Engineer: The target is a glyoxalase/bleomycin resistance protein/dioxygenase superfamily protein from Terriglobales: MRLDPAPPIAKTLFEGVNPILRIDSLTISLDYYVRTLGFKIQWEAPFFVCVSRDRCHLFLSEGDQGHRGTWIWAGVTDVDALFAEYTAAGARIRHPPTNYPWGREMQVADPDGNILRLGCETKGSEATGEWLDMEGHRWDFIKGRWHREV

The starting nanobody, numbered sequentially, is: QVQLVESGGGSVQAGGSLRLSCAASGSISDFLLMAWFRQAPGKGREGVAVIVLGVPVRDAVKGRFTISQDNAKNTLYLQMNSLKPEDTAMYYCAALDKRRALSSRPVTPENYYWGQGTQVTVSS

A model of the two together, with the target as the first chain:
Amino acid sequence: MRLDPAPPIAKTLFEGVNPILRIDSLTISLDYYVRTLGFKIQWEAPFFVCVSRDRCHLFLSEGDQGHRGTWIWAGVTDVDALFAEYTAAGARIRHPPTNYPWGREMQVADPDGNILRLGCETKGSEATGEWLDMEGHRWDFIKGRWHREV
Amino acid sequence: QVQLVESGGGSVQAGGSLRLSCAASGSISDFLLMAWFRQAPGKGREGVAVIVLGVPVRDAVKGRFTISQDNAKNTLYLQMNSLKPEDTAMYYCAALDKRRALSSRPVTPENYYWGQGTQVTVSS
């Protein structure tokens, strides 16, 4: 007769994530996210709103939750198509679609300085381009290494 | 089917305090948010305070009102201090279920649970 093995450790699944973005004005931010960035209002509460586009949900907090200047990476199927849409809508493009070893992405700002890094798969026919970091410094990829521009 | 019942309203002189309660018939941990709204005569309904995922979003009414909850009692509170005649209104408790809030369909006011309201009257 063999002893039964120890019971397995219980598992849990992450069911999603909803970033909380701190903002100064829901009126200004909702106009930008809905009209310019193509989000819709998922639900509203006093001083706190959920906006969504496709599978992406963002919480907008006109209050003490969150921190200013939050950066979020979000995957999109076609960043170049989105860039054309956002340019036509007058979005605040911080950096245009650029190839990197990790993906192809652009940076889009909101009115409160939050940054959406929007990315898709690398475009194999294009070389690695300029990186714009969080402090506004620009970097070039030369011979396998990153070099800060002067 | 969840029911919300407000209490604690009444008449008070300017400068006074009241604490409103909202008792839920089920577990308030099932809600993504609970909120207080108010409606003065002849005006639209306005948001007063909200708790989202157990945390208040901001100070309410220039810091005079404090929202809180007691999960063991399934009750939401609104502590109202330094009351002014302009605070006179019917106060409503509202809640949005977590499952509904996270679904793909947009939420409308009809998707919230609402209490029947409790009257607050502040005299000069």
């Amino acid at each position: 007769m063999r002893l039964d093995p120890a019971p397995p450790i219980a598992k849990t699944l992450f069911e999603g994530v909803n970033p909380i973005l701190r903002i100064d004005s829901l009126t200004i931010s909702l106009d930008y996210y809905v009209r310019t960035l193509g989000f819709k209002i998922q639900w509203e509460a006093p001083f706190f709103v959920c906006v969504s586009r496709d599978r992406c949900h963002l919480f907008l907090s006109e209050g003490d939750q969150g921190h200013r200047g939050t950066w979020i990476w979000a995957g999109v199927t076609d960043v170049d198509a989105l860039f054309a849409e956002y340019t036509a809508a007058g979005a605040r493009i911080r950096h245009p679609p650029t190839n990197y070893p990790w993906g192809r992405e652009m940076q889009v700002a909101d009115p409160d300085g939050n940054i959406l890094r929007l990315g898709c798969e690398t475009k194999g026919s294009e070389a690695t381009g300029e990186w714009l970091d969080m402090e506004g410094h620009r970097w070039d990829f030369i011979k396998g290494r990153w070099h800060r521009e002067v | 089917q969840v029911q919300l019942v407000e209490s604690g309203g009444g008449s008070v002189q300017a400068g006074g305090s009241l604490r409103l309660s909202c008792a839920a018939s089920g577990s308030i941990s099932d809600f993504l948010l609970m909120a207080w709204f108010r409606q003065a005569p002849g005006k639209g309904r306005e948001g007063v305070a909200v708790i989202v995922l157990g945390v208040p979003v901001r100070d309410a009414v220039k810091g005079r009102f404090t929202i809180s909850q007691d999960n063991a009692k399934n009750t939401l509170y609104l502590q109202m201090n330094s009351l002014k005649p302009e605070d006179t209104a019917m106060y409503y408790c509202a809640a949005l279920d977590k499952r509904r809030a996270l679904s793909s369909r947009p939420v409308t006011p009809e998707n919230y649970y609402w209490g029947q309201g409790t009257q607050v009257t502040v005299s000069s």

All structures and outcomes here are predictions, so real binding may differ.

The binder's Tyr112, in CDR3, hydrogen-bonds to the backbone of target Glu44. Would binding be better or worse after Y112T?

Analyst: Far worse, by prediction, with no reliable pose. Threonine is probably too short to reach Glu44, and nothing makes up for it. The starting design remains our reference.

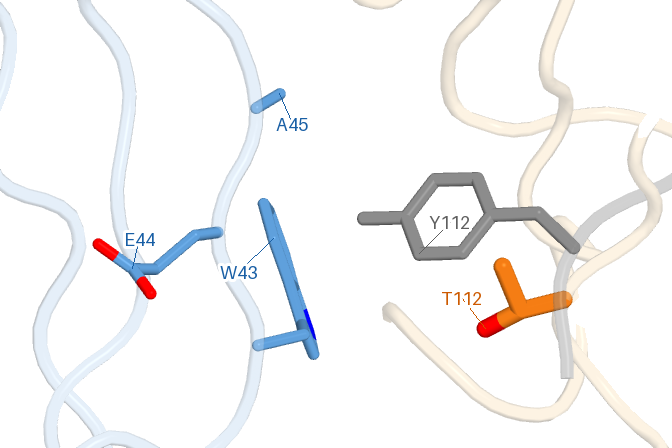
Y112T beside target Trp43, Glu44 and Ala45, with the old side chain gray, the new one orange and target residues blue. Throughout, dashed lines are the polar contacts of just the one model drawn; some don't hold up in repeat predictions, and the text doesn't count them.

Engineer: Binder Asp59 in CDR2 sits near the like-charged target Asp64, and Pro106 in CDR3 rests against target Lys40. How does D59L+P106D affect affinity?

Analyst: Predicted affinity drops sharply, and the binder's placement becomes uncertain. Any relief of charge repulsion seems outweighed, though either mutation could be responsible.

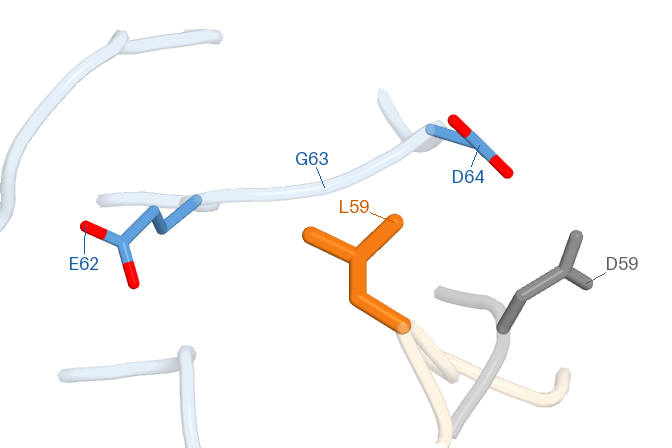
D59L, overlaid on the reference pose, with target Glu62, Gly63 and Asp64.

Engineer: Binder Leu32 in CDR1 and Val107 in CDR3 both touch target Trp43, and Val107 pairs backbones with target Gln42. I claim L32V+V107P should improve on the reference. Agree?

Analyst: Disagree; it is expected to bind far worse, and no convincing complex emerges. Proline lacks an amide hydrogen and could disrupt the pairing, while the shorter Val32 may also contribute.

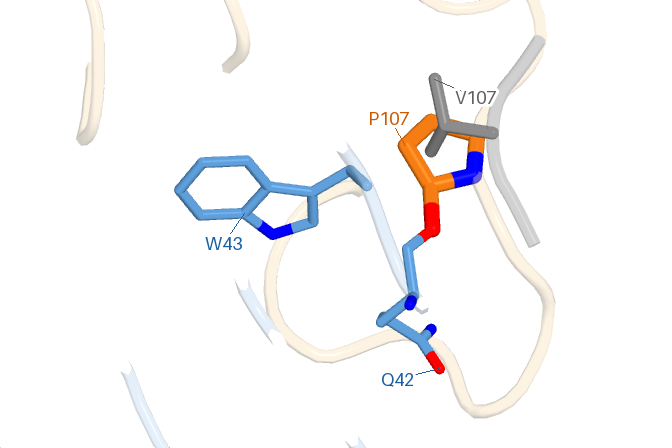
V107P with target Gln42 and Trp43.

Engineer: Ala101 in CDR3 lies against target Trp43 and makes a backbone hydrogen bond to it. Better or worse after A101Y?

Analyst: Much worse in the prediction, without a dependable pose. Such a close approach probably leaves too little room for a tyrosine ring.

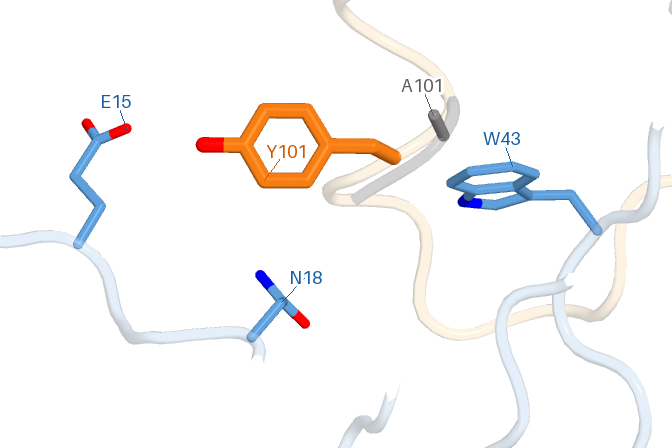
A101Y with target Glu15, Asn18 and Trp43.

Engineer: Val57 in CDR2 contacts target Phe47 and Phe48 and pairs backbones with Asp64. Ser104 in CDR3 only grazes target Lys40 and Gln42. Evaluate V57R+S104H.

Analyst: Computed affinity falls steeply, leaving no trustworthy arrangement. Charged arginine plausibly suits that aromatic patch poorly, but its effect can't be separated from the histidine's.

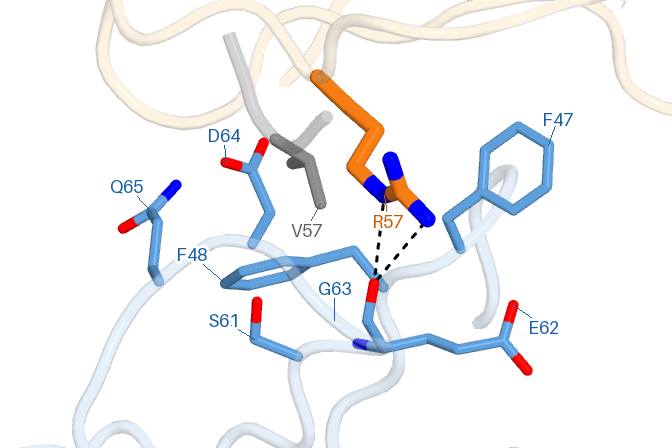
V57R with target Phe47, Phe48 and Ser61 through Gln65.

Engineer: Val50 in CDR2 sits against target Pro46. Suppose I say V50I should bind better than the reference.

Analyst: I disagree; it is predicted to bind far worse, with no settled pose. Isoleucine's particular shape may fit badly, but the contacts don't explain so large a loss.

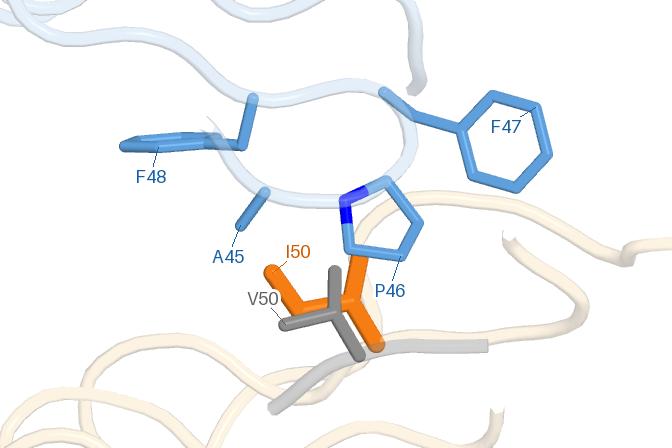
V50I with target Ala45, Pro46, Phe47 and Phe48.

Engineer: At that same contact with target Pro46, would V50F be better or worse?

Analyst: Neither; predicted binding is similar, so the reference stays. Phe50 touches target Ala45 and Pro46. Binder Val52 gains contact with target Trp43, and binder Ala101 and Leu102 gain backbone hydrogen bonds to target Gln42 and His57, respectively. However, binder Leu33 loses Ala45, while binder Ala35 and Phe37 lose Pro46. The flat ring seems to be accommodated by trading contacts.

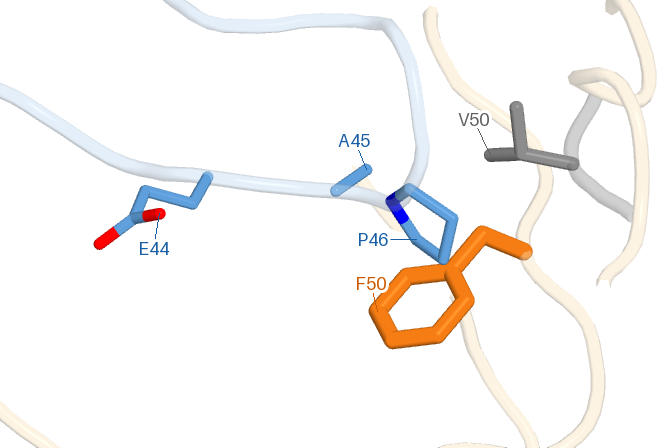
V50F with target Glu44, Ala45 and Pro46.

Engineer: In CDR3, Ser104 skims target Lys40 and Gln42, and Arg105 makes a backbone hydrogen bond to Gln42. What does S104D+R105E do to affinity?

Analyst: Predicted affinity increases, and this variant becomes the reference. Asp104 hydrogen-bonds to target His57 and adds a backbone bond to Gln42, while Glu105 keeps the existing one. Binder Asp59 also no longer sits close to target Asp64. The added bonds may steady the loop, and negative charge may suit nearby Lys40, though neither mutation is assessed alone.

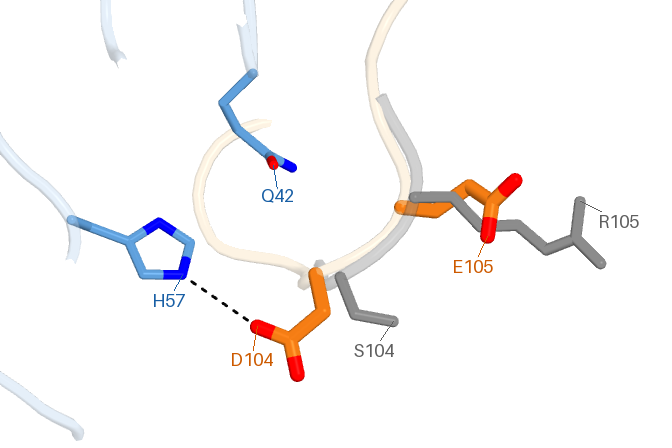
S104D+R105E with target Gln42 and His57.

Engineer: Pro56 in CDR2 makes only glancing contact with target Gln65. My claim is that P56E should beat the new reference.

Analyst: Disagree; modelled binding is worse. Glu56 finds no lasting partner, although binder Ala60 now touches target Phe47. Proline's rigidity may have helped shape the loop.

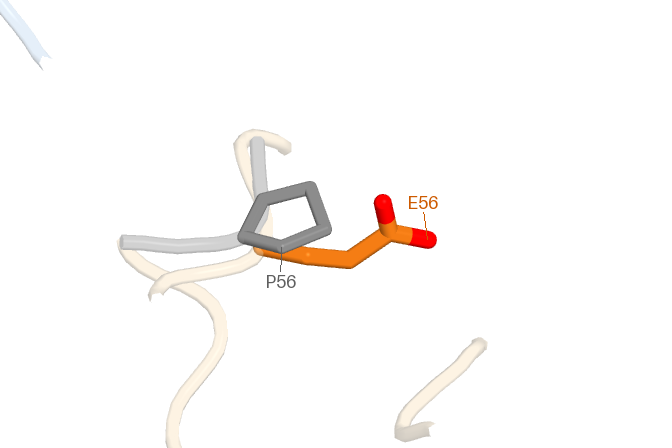
P56E, with no target residue near enough to be drawn.

Engineer: Next door, binder Val55 leans on target Gln65 and makes a backbone hydrogen bond to it. Would V55E help or hurt?

Analyst: Neither; binding is expected to be similar, and the reference keeps valine. Glu55 preserves both interactions, which suggests they depend little on the type of side chain.

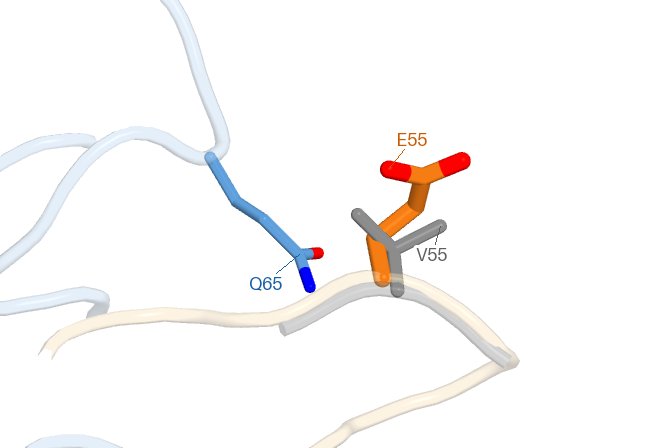
V55E with target Gln65.

Engineer: In the reference, Pro106 of CDR3 just brushes target Ile41 and Gln42. Evaluate P106V.

Analyst: Computed affinity rises, making this the reference. Val106 rests against target Lys40, and binder Pro109 gains contact with target Glu44. Packing is lost between binder Val55 and target Gln65, and between binder Val107 and target Trp43. Valine may let the loop settle differently while offering a nonpolar surface to lysine's hydrocarbon stem.

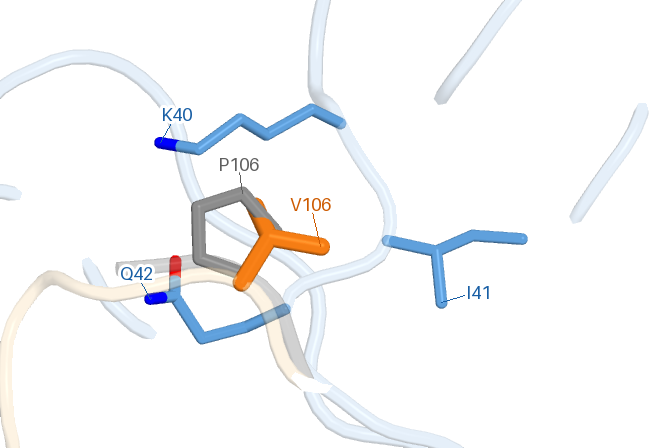
P106V with target Lys40, Ile41 and Gln42.

Engineer: In CDR3, Leu96 contacts target Trp43, and Glu105 has its backbone bond to target Gln42. I propose that L96Q+E105R should bind better. Agree?

Analyst: Disagree; the prediction is far worse. Gln96 has no stable contact, while Arg105 keeps the backbone bond. Binder Leu33 loses target Trp43 and Ala45, and binder Val57 loses its pairing with target Asp64. Binder Val107 regains Trp43 and pairs backbones with target Glu44, apparently without compensating. Polar glutamine may unsettle the hydrophobic cluster, though the charge reversal could also matter.

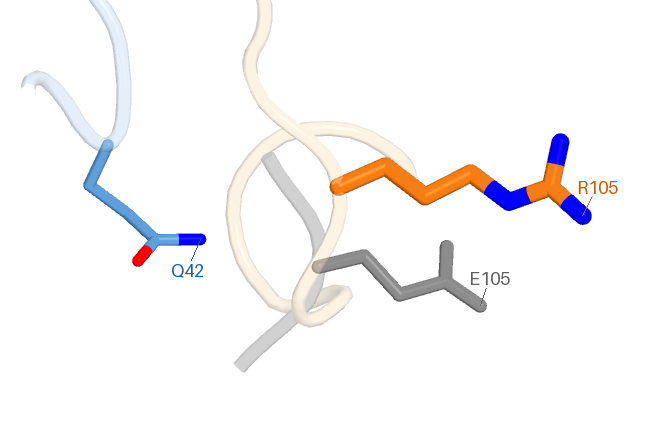
E105R with target Gln42.

Engineer: Leu33 in CDR1 lies against target Trp43 and Ala45, and binder Tyr112 still bonds to the backbone of target Glu44. Better or worse with L33D+Y112F?

Analyst: Predicted binding is much worse, with no credible pose. Aspartate puts a charge against a nonpolar surface, which is probably costly. Phenylalanine also removes the hydrogen-bonding hydroxyl, so the blame can't be assigned to one mutation.

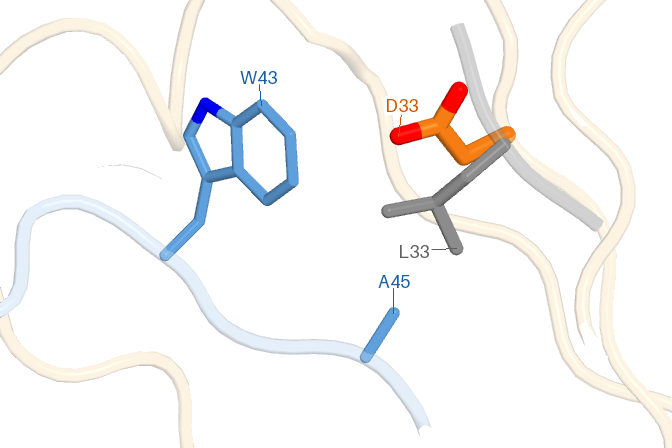
L33D, overlaid on the reference pose, with target Trp43 and Ala45.

Engineer: Binder Val55 now hardly reaches target Gln65. In CDR3, Pro109 touches target Glu44, Tyr112 bonds to that residue's backbone, and Asn111 has no consistent partner. Evaluate V55R+P109H+N111G+Y112F.

Analyst: Affinity is predicted to increase, and all four mutations enter the reference. Binder Arg55 and Val52 make backbone hydrogen bonds to Gln65. His109 bonds to the Glu44 backbone, Phe112 only grazes Glu44, and Gly111 remains without a steady contact. Histidine seems to take over the tyrosine hydroxyl's job, but no single mutation can be credited with the gain.

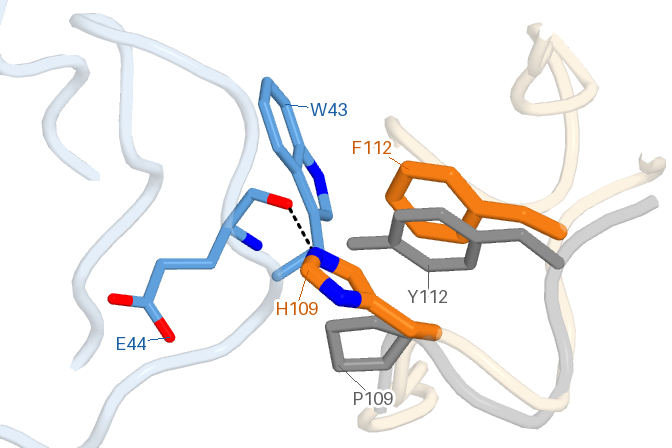
P109H+Y112F with target Trp43 and Glu44.

Engineer: Binder Leu96 still sits against target Trp43. Agree or disagree that L96D should be an improvement?

Analyst: Disagree; expected binding is far weaker, and the binder can't be placed with confidence. As with glutamine, a polar side chain seems a poor substitute for leucine against the indole ring, and here the mutation stands alone.

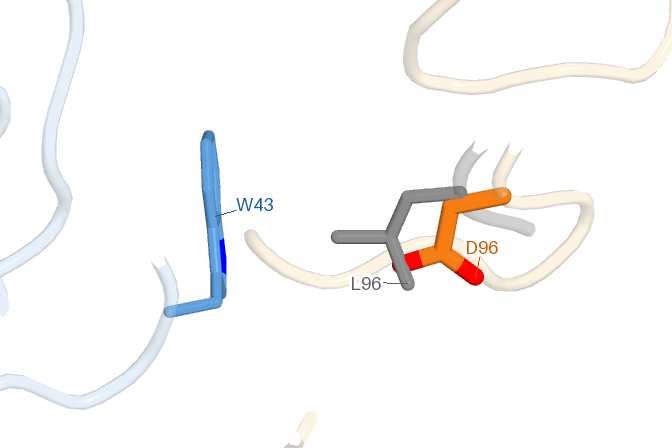
L96D with target Trp43.

Engineer: In CDR3, Ser103 lightly touches target Gln42 and His57, while Asp104 hydrogen-bonds to both. Would S103F+D104N bind better or worse?

Analyst: Far worse, as modelled. Asn104 keeps the His57 bond but loses the backbone bond to Gln42, while Phe103 gains one. The added bulk or lost charge may be responsible; these similar contacts don't explain the size of the drop.

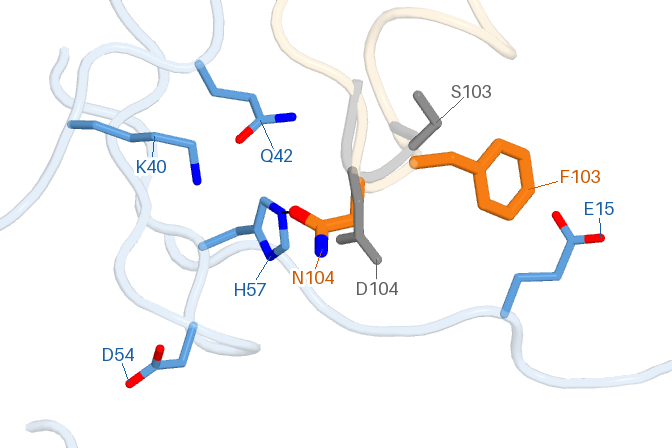
S103F+D104N with target Glu15, Lys40, Gln42, Asp54 and His57.

Engineer: Which design is best overall?

Analyst: The one carrying V55R+S104D+R105E+P106V+P109H+N111G+Y112F. It is predicted to bind far better than the start, with a confidently modelled interface: QVQLVESGGGSVQAGGSLRLSCAASGSISDFLLMAWFRQAPGKGREGVAVIVLGRPVRDAVKGRFTISQDNAKNTLYLQMNSLKPEDTAMYYCAALDKRRALSDEVVTHEGFYWGQGTQVTVSS

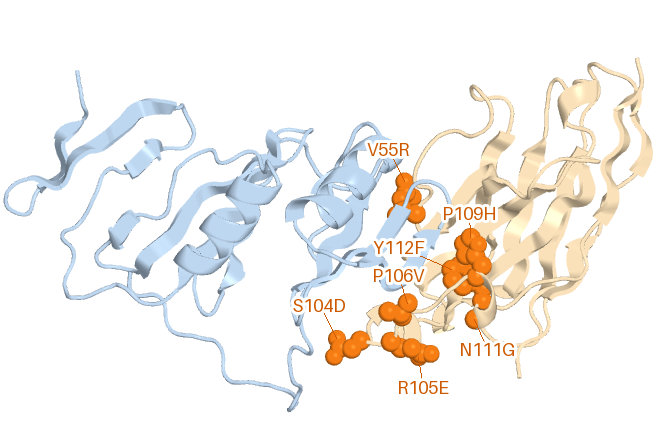
The final complex, with the target pale blue, the binder pale orange and side chains that differ from the start as orange spheres.

Engineer: What does this target want from a binder?

Analyst: The predictions favor nonpolar cover for the target's Trp43, Ala45, Pro46, Phe47 and Phe48. Binder Leu32, Leu33, Leu96 and the small Ala101 surround Trp43. Binder Ala35, Phe37 and Val50 meet Pro46, while Val52 and Val57 cover the target's phenylalanines.

Around that core, they favor polar links. Binder Asp104, Glu105 and Val107 make backbone bonds to target Gln42, with Asp104 also reaching target His57 and the nonpolar Val106 resting on target Lys40. The backbone of target Glu44 appears to want a donor, either binder Tyr112 or His109. In CDR2, backbone bonds engage target Asp64 and Gln65, and Arg58 forms a salt bridge with target Glu62. Binder position 55 tolerates varied side chains.

The predictions argue against polar residues at binder position 96, tyrosine at 101, isoleucine at 50, glutamate at 56 and threonine at 112. Less certainly, because these mutations come paired with others, they also disfavor charge at 33 or 57, proline at 107 and bulk at 103.